# Reading a nanobody interface on MoaD

A proline sits at the start of a short helix on the molybdenum cofactor biosynthesis protein MoaD, just past the end of another helix. With a rigid ring and no backbone NH, it presents a small greasy bump among charged neighbours. This patch is the target of our nanobody.

Target sequence: MKPTSHVTVVRLYASLRELAGEREIDVALPEGTTIRDPLNRLVELRPVLTERLLDQDGNIPRSVNVFVNGRDIRHLSGLDTPVMPNDEVTILPPAAGGGA

Starting nanobody: QVQLQESGGGLVQAGGSLRLSCAASGTIVSNVISGWYRQAPGKEREFVAAINSGGTADYADSVKGRFTISRDNAKNTVYLQMNSLKPEDTAVYYCAVLELDSRSGMFRRYWGQGTQVTVSS

The predicted pose of the binder on its target:
């Protein structure tokens, strides 16, 4: 059993990109992981992102969208959605304040 | 029950230094992500610095090179050394920890009460 196996690319957009100062973050994950794992790993790597990625209870705020290979995890298995080697995870924060 | 007690805030002249402390109980600081946030009047709370369980630190761009986060595992305490302070660093500084809940698989966040830092010009 390997301790590390694959890199998942997490793409950050809008205010997340500005806050992190990076467009993409490579996350090393063991095989057999779910979307929980890259989210937790992001928080470990860049705690600056925590308030945008997790609420107090560890859930993703409803206004934040998480995609695996272009598909919204809310239409998959949510936090239990599997993440495979070389999958691309995309995180979109709440839309910038435009149409109040 | 995780409890966090900040200390070390106060009034300081621009260019000066302060060291904030966060004494933790109900958790072990070497097993969690520990950090500092701040909130200036009329502004949203913002990230300042954090140190993960492995000892790697992350900083907001606005404080890089001036602030250093560290921890003392024997005292179960997290520190923020703030050097070259500027008036824009004036804020209430909050200690926070993120503890991974193995049952849910997600981080749970705990906050301290805050300590005021005022930097005069």
């Amino acid at each position: 059993m390997k301790p590390t196996s694959h890199v998942t690319v997490v793409r950050l957009y809008a205010s997340l990109r500005e806050l992190a100062g990076e467009r993409e973050i490579d996350v090393a994950l063991p095989e057999g992981t779910t979307i929980r794992d890259p989210l937790n790993r992001l928080v470990e790597l860049r705690p600056v992102l925590t308030e945008r990625l997790l609420d107090q209870d560890g859930n993703i705020p409803r206004s934040v969208n998480v995609f695996v290979n272009g598909r919204d995890i809310r239409h998959l298995s949510g936090l239990d959605t599997p993440v495979m080697p070389n999958d691309e995870v995309t995180i979109l924060p709440p839309a910038a304040g435009g149409g109040a | 029950q995780v409890q966090l007690q900040e200390s070390g805030g106060g009034l300081v002249q621009a260019g000066g230094s302060l060291r904030l402390s966060c004494a933790a109980s109900g958790t072990i600081v070497s097993n969690v992500i520990s950090g500092w946030y701040r909130q200036a009047p009329g502004k949203e709370r913002e990230f300042v610095a954090a140190i993960n369980s492995g000892g790697t630190a992350d900083y907001a761009d606005s404080v890089k090179g001036r602030f250093t986060i560290s921890r003392d595992n024997a005292k179960n305490t997290v520190y923020l050394q703030m050097n070259s302070l500027k008036p824009e660093d004036t804020a209430v500084y909050y200690c926070a920890v993120l503890e991974l809940d193995s049952r849910s698989g997600m981080f749970r966040r705990y906050w301290g009460q805050g300590t005021q830092v005022t930097v005069s010009s």

Nothing here has been tested at the bench: structures and effects on binding are all computed. Residues are numbered sequentially along each chain, without an antibody numbering scheme. Each mutant is made from, and compared with, the running best, initially the starting nanobody.

## CDR2 and CDR3 across the two helices

The binder's Asp58, in CDR2, touches the target's Pro47 and forms a salt bridge with Arg46. Its Glu99, in CDR3, has no steady partner. Do D58N and E99Q give better affinity than the running best has?

Prediction: no, about equal affinity, so neither is kept. Asn58 still touches Pro47 but loses Arg46, Gln99 stays idle, and the binder's Ile33 slips off Pro47. The salt bridge appears dispensable here.

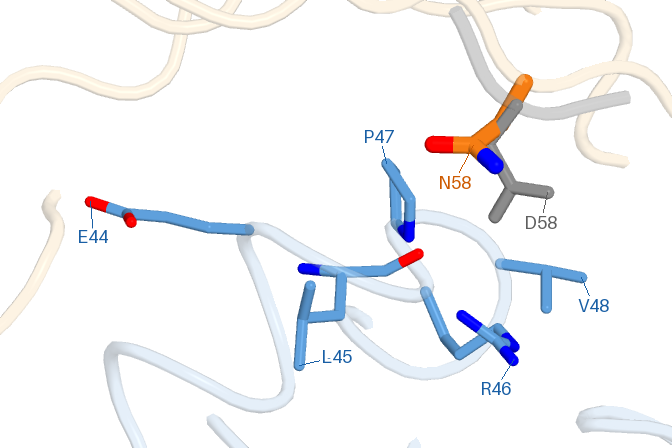
D58N near target residues Glu44 to Val48, with the old side chain gray, the new one orange and the target blue. Only one of the repeated predictions is pictured each time, with dashes for its possible hydrogen bonds; the text counts only contacts that most of the models share.

The binder's Phe107, in CDR3, lies against the target's Asn40, Val43, Glu44 and Leu54. Does the F107E version show improved binding?

Prediction: no, binding declines, and the model cannot place the mutant reliably. Glutamate probably suits this spot poorly, putting a negative charge beside Glu44 and leaving Val43 and Leu54 without their hydrophobic partner.

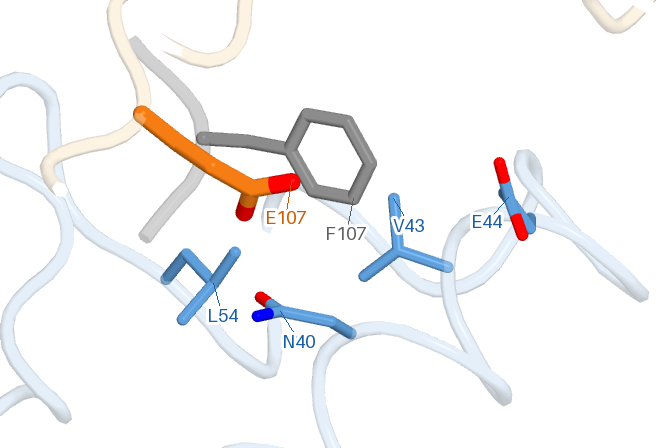
F107E laid onto the earlier pose, with target Asn40, Val43, Glu44 and Leu54.

The binder's Leu98, in CDR3, touches the target's Thr50, while Asp58 meets Arg46 and Pro47. Would D58N with L98Y leave it binding any differently?

Prediction: yes, far more weakly, with no dependable binding geometry. D58N was tolerated in the first mutant, so suspicion falls on Tyr98, whose ring may not fit where leucine does.

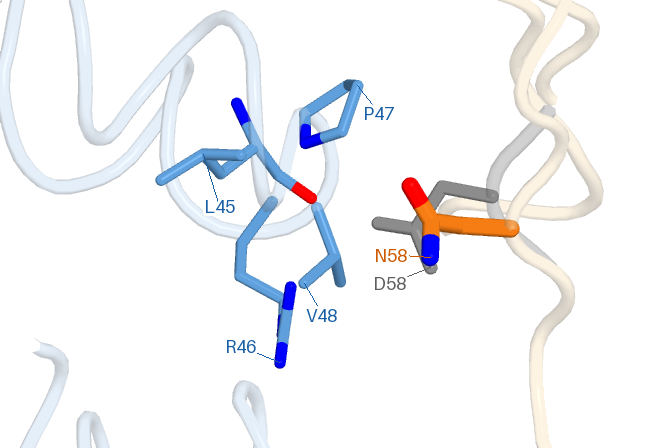
D58N beside target Leu45, Arg46, Pro47 and Val48.

The binder's Ser53 grazes the target's Glu44, and Met106 touches Arg36, Gly58 and Leu79. Asp58 and Phe107 sit as before. Do S53N, D58Y, M106T and F107H together give better affinity?

Prediction: no, much poorer affinity, and the placement is uncertain. Swapping two hydrophobic CDR3 side chains for more polar ones could be costly, but four simultaneous edits leave no single culprit.

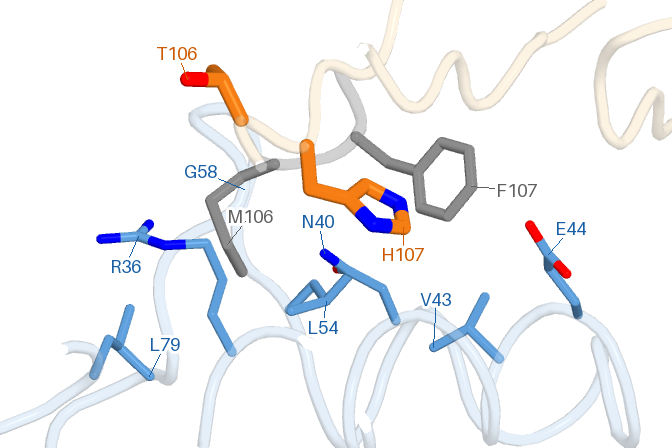
F107H and M106T among target residues including Arg36, Val43, Leu54 and Leu79.

## CDR1 and the far end of CDR3

The binder's Ile33, in CDR1, rests against the target's Val43, Glu44 and Pro47, while Glu99 has no regular contact. Does binding improve with I33N and E99Q?

Prediction: yes, binding improves, and this pair enters the running best. Asn33 hydrogen-bonds to the backbone of Val43 and Glu44, and the binder's Asn52 now bonds to the backbone of Leu45 and touches Pro47. A helix ends with unpaired carbonyls, which an amide can cap. With Gln99 still idle, Asn33 is the likelier contributor, although the edits arrive together.

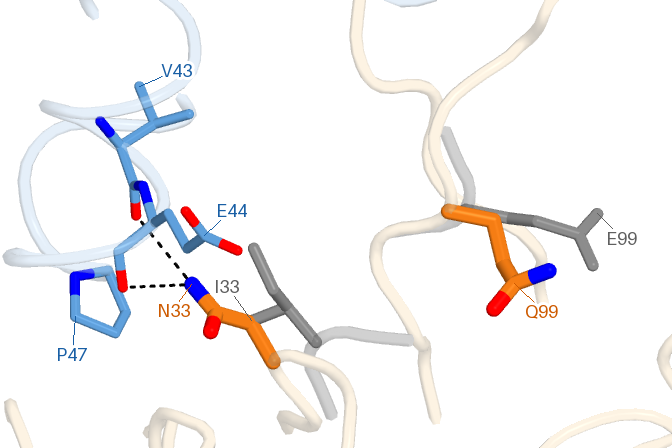
I33N and E99Q, with target Val43, Glu44 and Pro47.

The backbone of the binder's Gly105 hydrogen-bonds to the target's Asn40. Its Arg109 touches Thr50, forms a salt bridge with Glu51 and bonds to the backbone of Leu54. Would G105S with R109W change binding?

Prediction: yes, it is much weaker, and no convincing complex emerges. Tryptophan cannot replace the salt bridge, and serine may disfavor a turn that glycine allows. Either could be responsible.

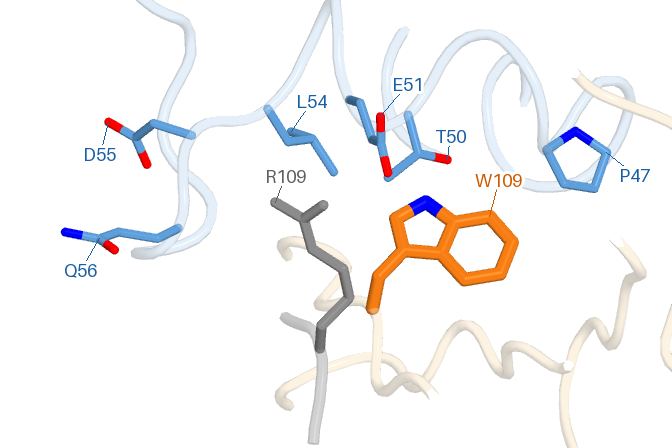
R109W near target Pro47, Thr50, Glu51 and Leu54 to Gln56.

The binder's Arg108, in CDR3, only brushes the target's Gln56 and Asp57. Does R108I give better affinity than the running best has?

Prediction: yes, better affinity, and the edit is carried forward. Ile108 has no steady target contact, but other residues shift: the binder's Leu98 reaches Leu54 and Asp58 settles against Arg46 and Pro47, while Ser104 leaves Arg36 and Met106 leaves Arg36 and Gly58. The benefit may come indirectly, through the shape of the loop.

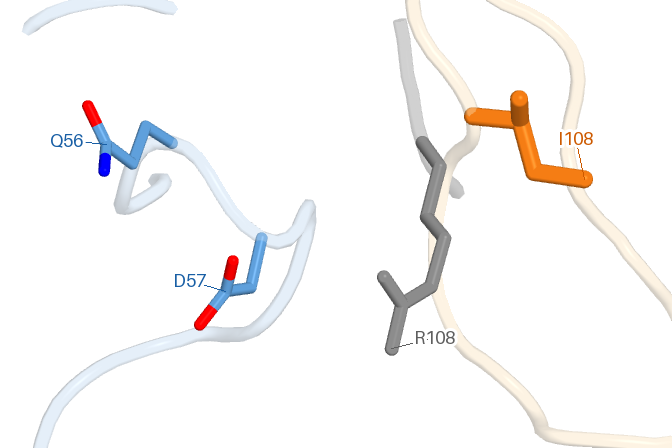
R108I beside target Gln56 and Asp57.

## CDR3 along the Leu54 to Asn59 loop

The binder's Phe107 now adds contact and a backbone hydrogen bond with the target's Gly58 to its earlier partners. Arg109 pairs with Glu51 and bonds to the backbone of Asp55. Does the version with F107R and R109G bind better?

Prediction: no, binding declines sharply, with no trustworthy pose. The edits remove an aromatic ring and a salt bridge at once, and their costs cannot be separated.

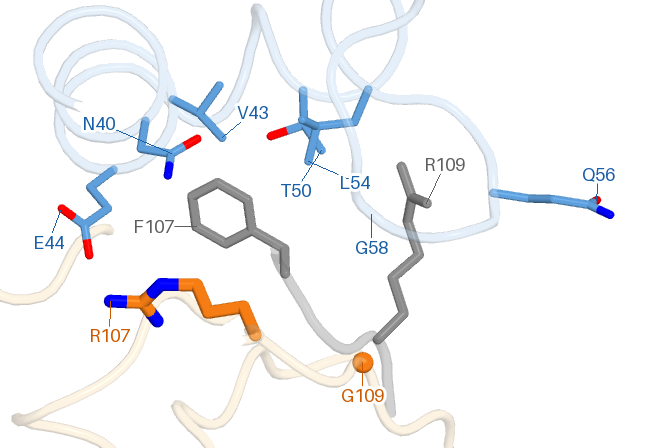
F107R and R109G laid onto the earlier pose, with target residues including Val43, Thr50, Leu54 and Gly58.

The binder's Asn52, in CDR2, bonds to the target's Leu45 backbone and touches Pro47, while Phe107 covers Val43, Leu54 and their neighbours. Would N52H with F107S make a difference?

Prediction: yes, far weaker binding, and the model finds no settled arrangement. Serine is probably too small to cover the hydrophobic patch, and histidine may miss the backbone bond.

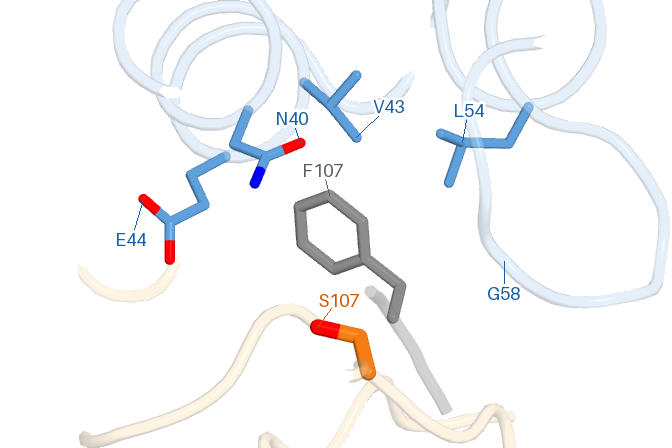
F107S laid onto the earlier pose, with target Asn40, Val43, Glu44, Leu54 and Gly58.

The binder's Met106 now touches the target's Asn59, and Arg109 holds Glu51 and Asp55. Do M106Y and R109Q give better affinity?

Prediction: no, much poorer affinity, with the docking left in doubt. Glutamine is shorter than arginine and uncharged, so it cannot keep the salt bridge, but the tyrosine could matter too.

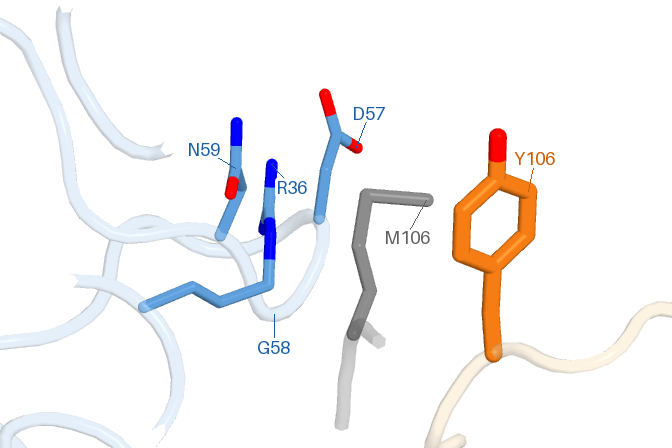
M106Y laid onto the earlier pose, with target Arg36, Asp57, Gly58 and Asn59.

What about M106Y alone, replacing the binder's methionine beside the target's Asn59: is binding improved?

Prediction: no, it declines steeply. Tyr106 touches Asn59 and even hydrogen-bonds to it, yet the binder's Asp58 loses its close contact with Arg46 and Pro47. In this background, the ring may tilt the binder. The previous loss therefore cannot be pinned on R109Q.

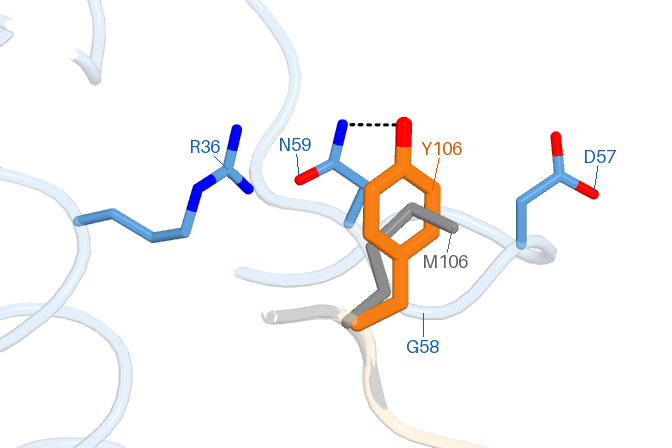
M106Y beside target Arg36, Asp57, Gly58 and Asn59.

## Around Asn40 and Glu44

The binder's Asn33 bonds to the backbone of the target's Val43 and Glu44 and touches Glu44 and Pro47. Would N33I, restoring the original residue, alter binding?

Prediction: yes, it is far weaker. Ile33 touches Val43, Glu44 and Pro47, but its side chain cannot hydrogen-bond. The binder's Asn52 gains a bond to the Glu44 backbone, and Leu100 loses Asn40. This lone edit isolates position 33 and supports the idea that capping the helix beats merely covering it.

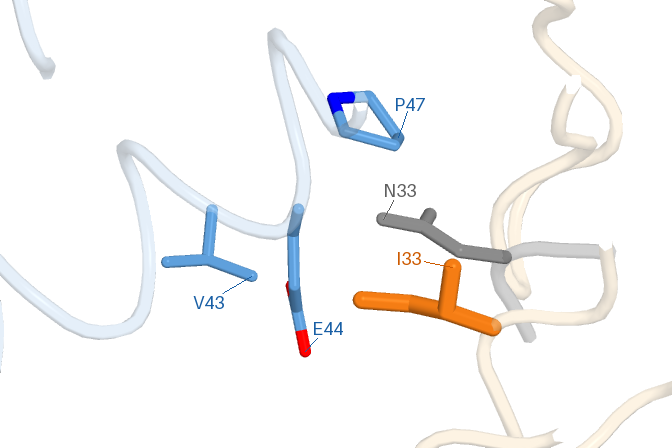
N33I with target Val43, Glu44 and Pro47.

The binder's Leu100, in CDR3, leans on the target's Asn40. Does L100Y give better affinity than the running best has?

Prediction: no, much poorer affinity, without a reliable pose. The space against this helix probably accepts leucine more easily than a long, rigid ring.

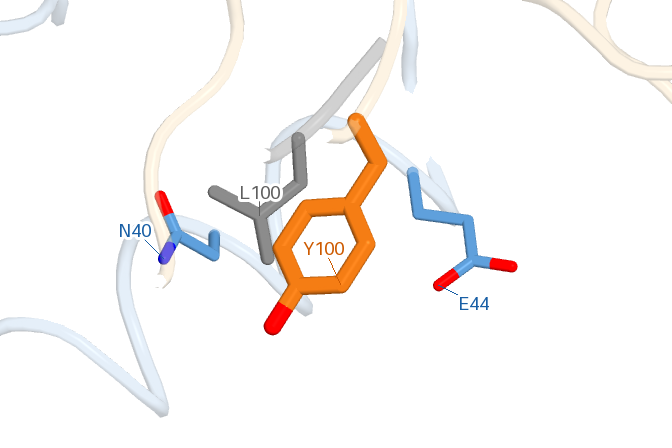
L100Y near target Asn40 and Glu44.

The binder's Asn31 and Ser102 have no steady partners, Ser104 skims the target's Arg36, and Met106 touches Asn59. Does binding improve with N31E, S102R, S104T and M106Y?

Prediction: yes, binding improves, and all four join the running best. Arg102 forms a salt bridge with Glu44, Tyr106 touches Asn59, and the binder's Leu98 regains Thr50. Glu31 and Thr104 make no lasting contact. The new charge pair is a plausible explanation, though it is never tested alone. Since M106Y was damaging by itself, its effect seems to depend on the accompanying edits, or to be outweighed by them.

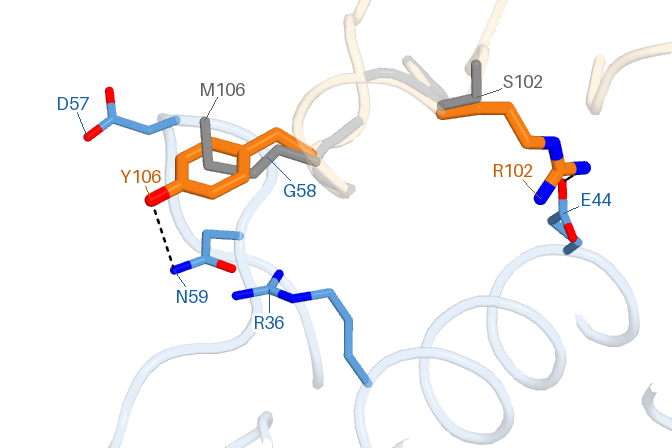
M106Y and S102R, with target Arg36, Glu44 and Asp57 to Asn59.

The binder's Asn33 still caps the target's Val43 and Glu44, and Leu100 still meets Asn40. Would N33I with L100F leave it binding any differently?

Prediction: yes, far more weakly, and its position on the target is unresolved. This fits the earlier single edits: isoleucine gives up the cap, and another aromatic ring at 100 may crowd the helix.

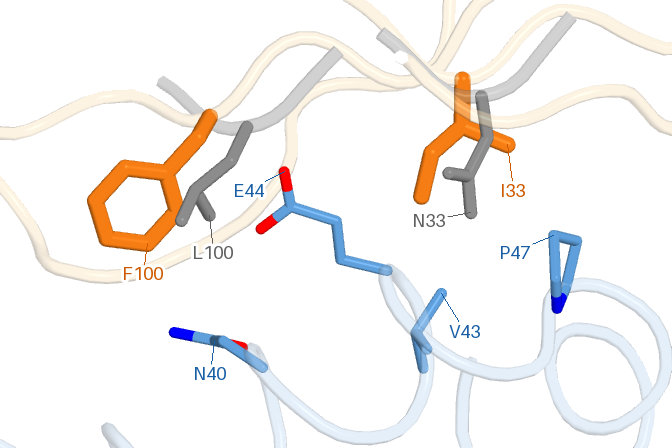
N33I and L100F, with target Asn40, Val43, Glu44 and Pro47.

## CDR2 against Pro47

The binder's Ala50, in CDR2, sits directly against the target's Pro47. Does A50Y give better affinity?

Prediction: no, much poorer affinity, and no credible fit is found. Where a methyl group already reaches the proline, tyrosine probably has too little room.

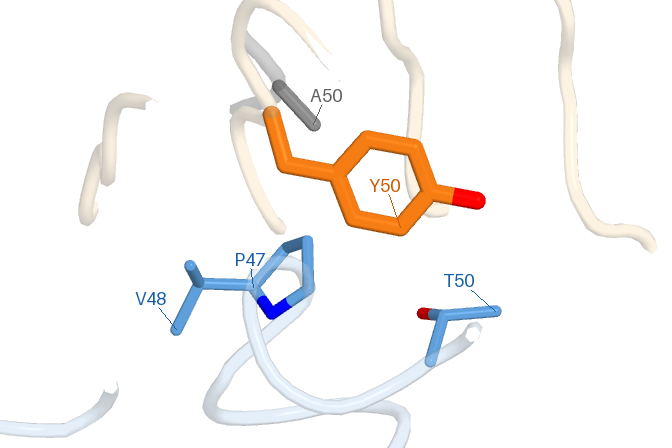
A50Y laid onto the earlier pose, with target Pro47, Val48 and Thr50.

The binder's Asp58 now touches the target's Arg46, Pro47 and Val48, with a salt bridge to Arg46 and a bond to the Val48 backbone. Leu100 remains beside Asn40. Does the version with D58S and L100Y bind better?

Prediction: no, binding falls a long way, and the pose is uncertain. Serine cannot form the salt bridge, but L100Y was already very costly alone, so this says little about position 58.

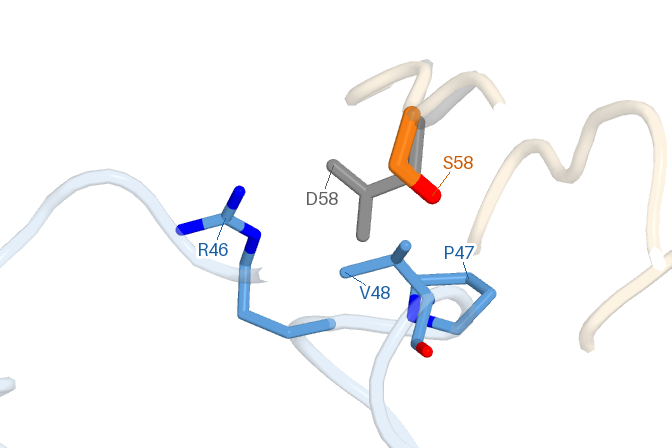
D58S laid onto the earlier pose, with target Arg46, Pro47 and Val48.

## What this face of MoaD wants

The best design overall carries N31E, I33N, E99Q, S102R, S104T, M106Y and R108I. It is predicted to bind far better than the start, with a confidently modelled interface.

Final nanobody: QVQLQESGGGLVQAGGSLRLSCAASGTIVSEVNSGWYRQAPGKEREFVAAINSGGTADYADSVKGRFTISRDNAKNTVYLQMNSLKPEDTAVYYCAVLQLDRRTGYFIRYWGQGTQVTVSS

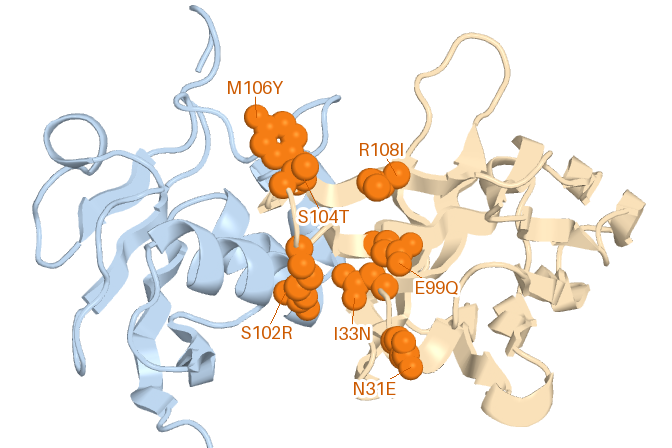
The final complex, with the target pale blue, the binder pale orange and side chains that differ from the start as orange spheres.

The predictions favor an amide at binder position 33 to cap the target's Val43 and Glu44, with Asn52 bonding to the neighbouring Leu45 backbone. Around the target's Pro47, they favor a small side chain at 50, alongside the untested framework Phe47. In CDR3, they favor phenylalanine at 107 over Val43 and Leu54, leucine at 100 and probably 98, and isoleucine over arginine at 108.

Complementary charges complete the modelled interface: the binder's Arg102 meets Glu44, Arg109 meets Glu51 (as does the uncharged framework Tyr37), and Asp58 meets Arg46. None of these is isolated by a single edit, and the last appears dispensable early on.

The predictions argue against aromatic rings at 50, 100 and probably 98, polar or charged replacements for Phe107, and isoleucine at 33. Tyrosine at 106 calls for caution, since it accompanies a predicted gain only as part of a larger set of edits.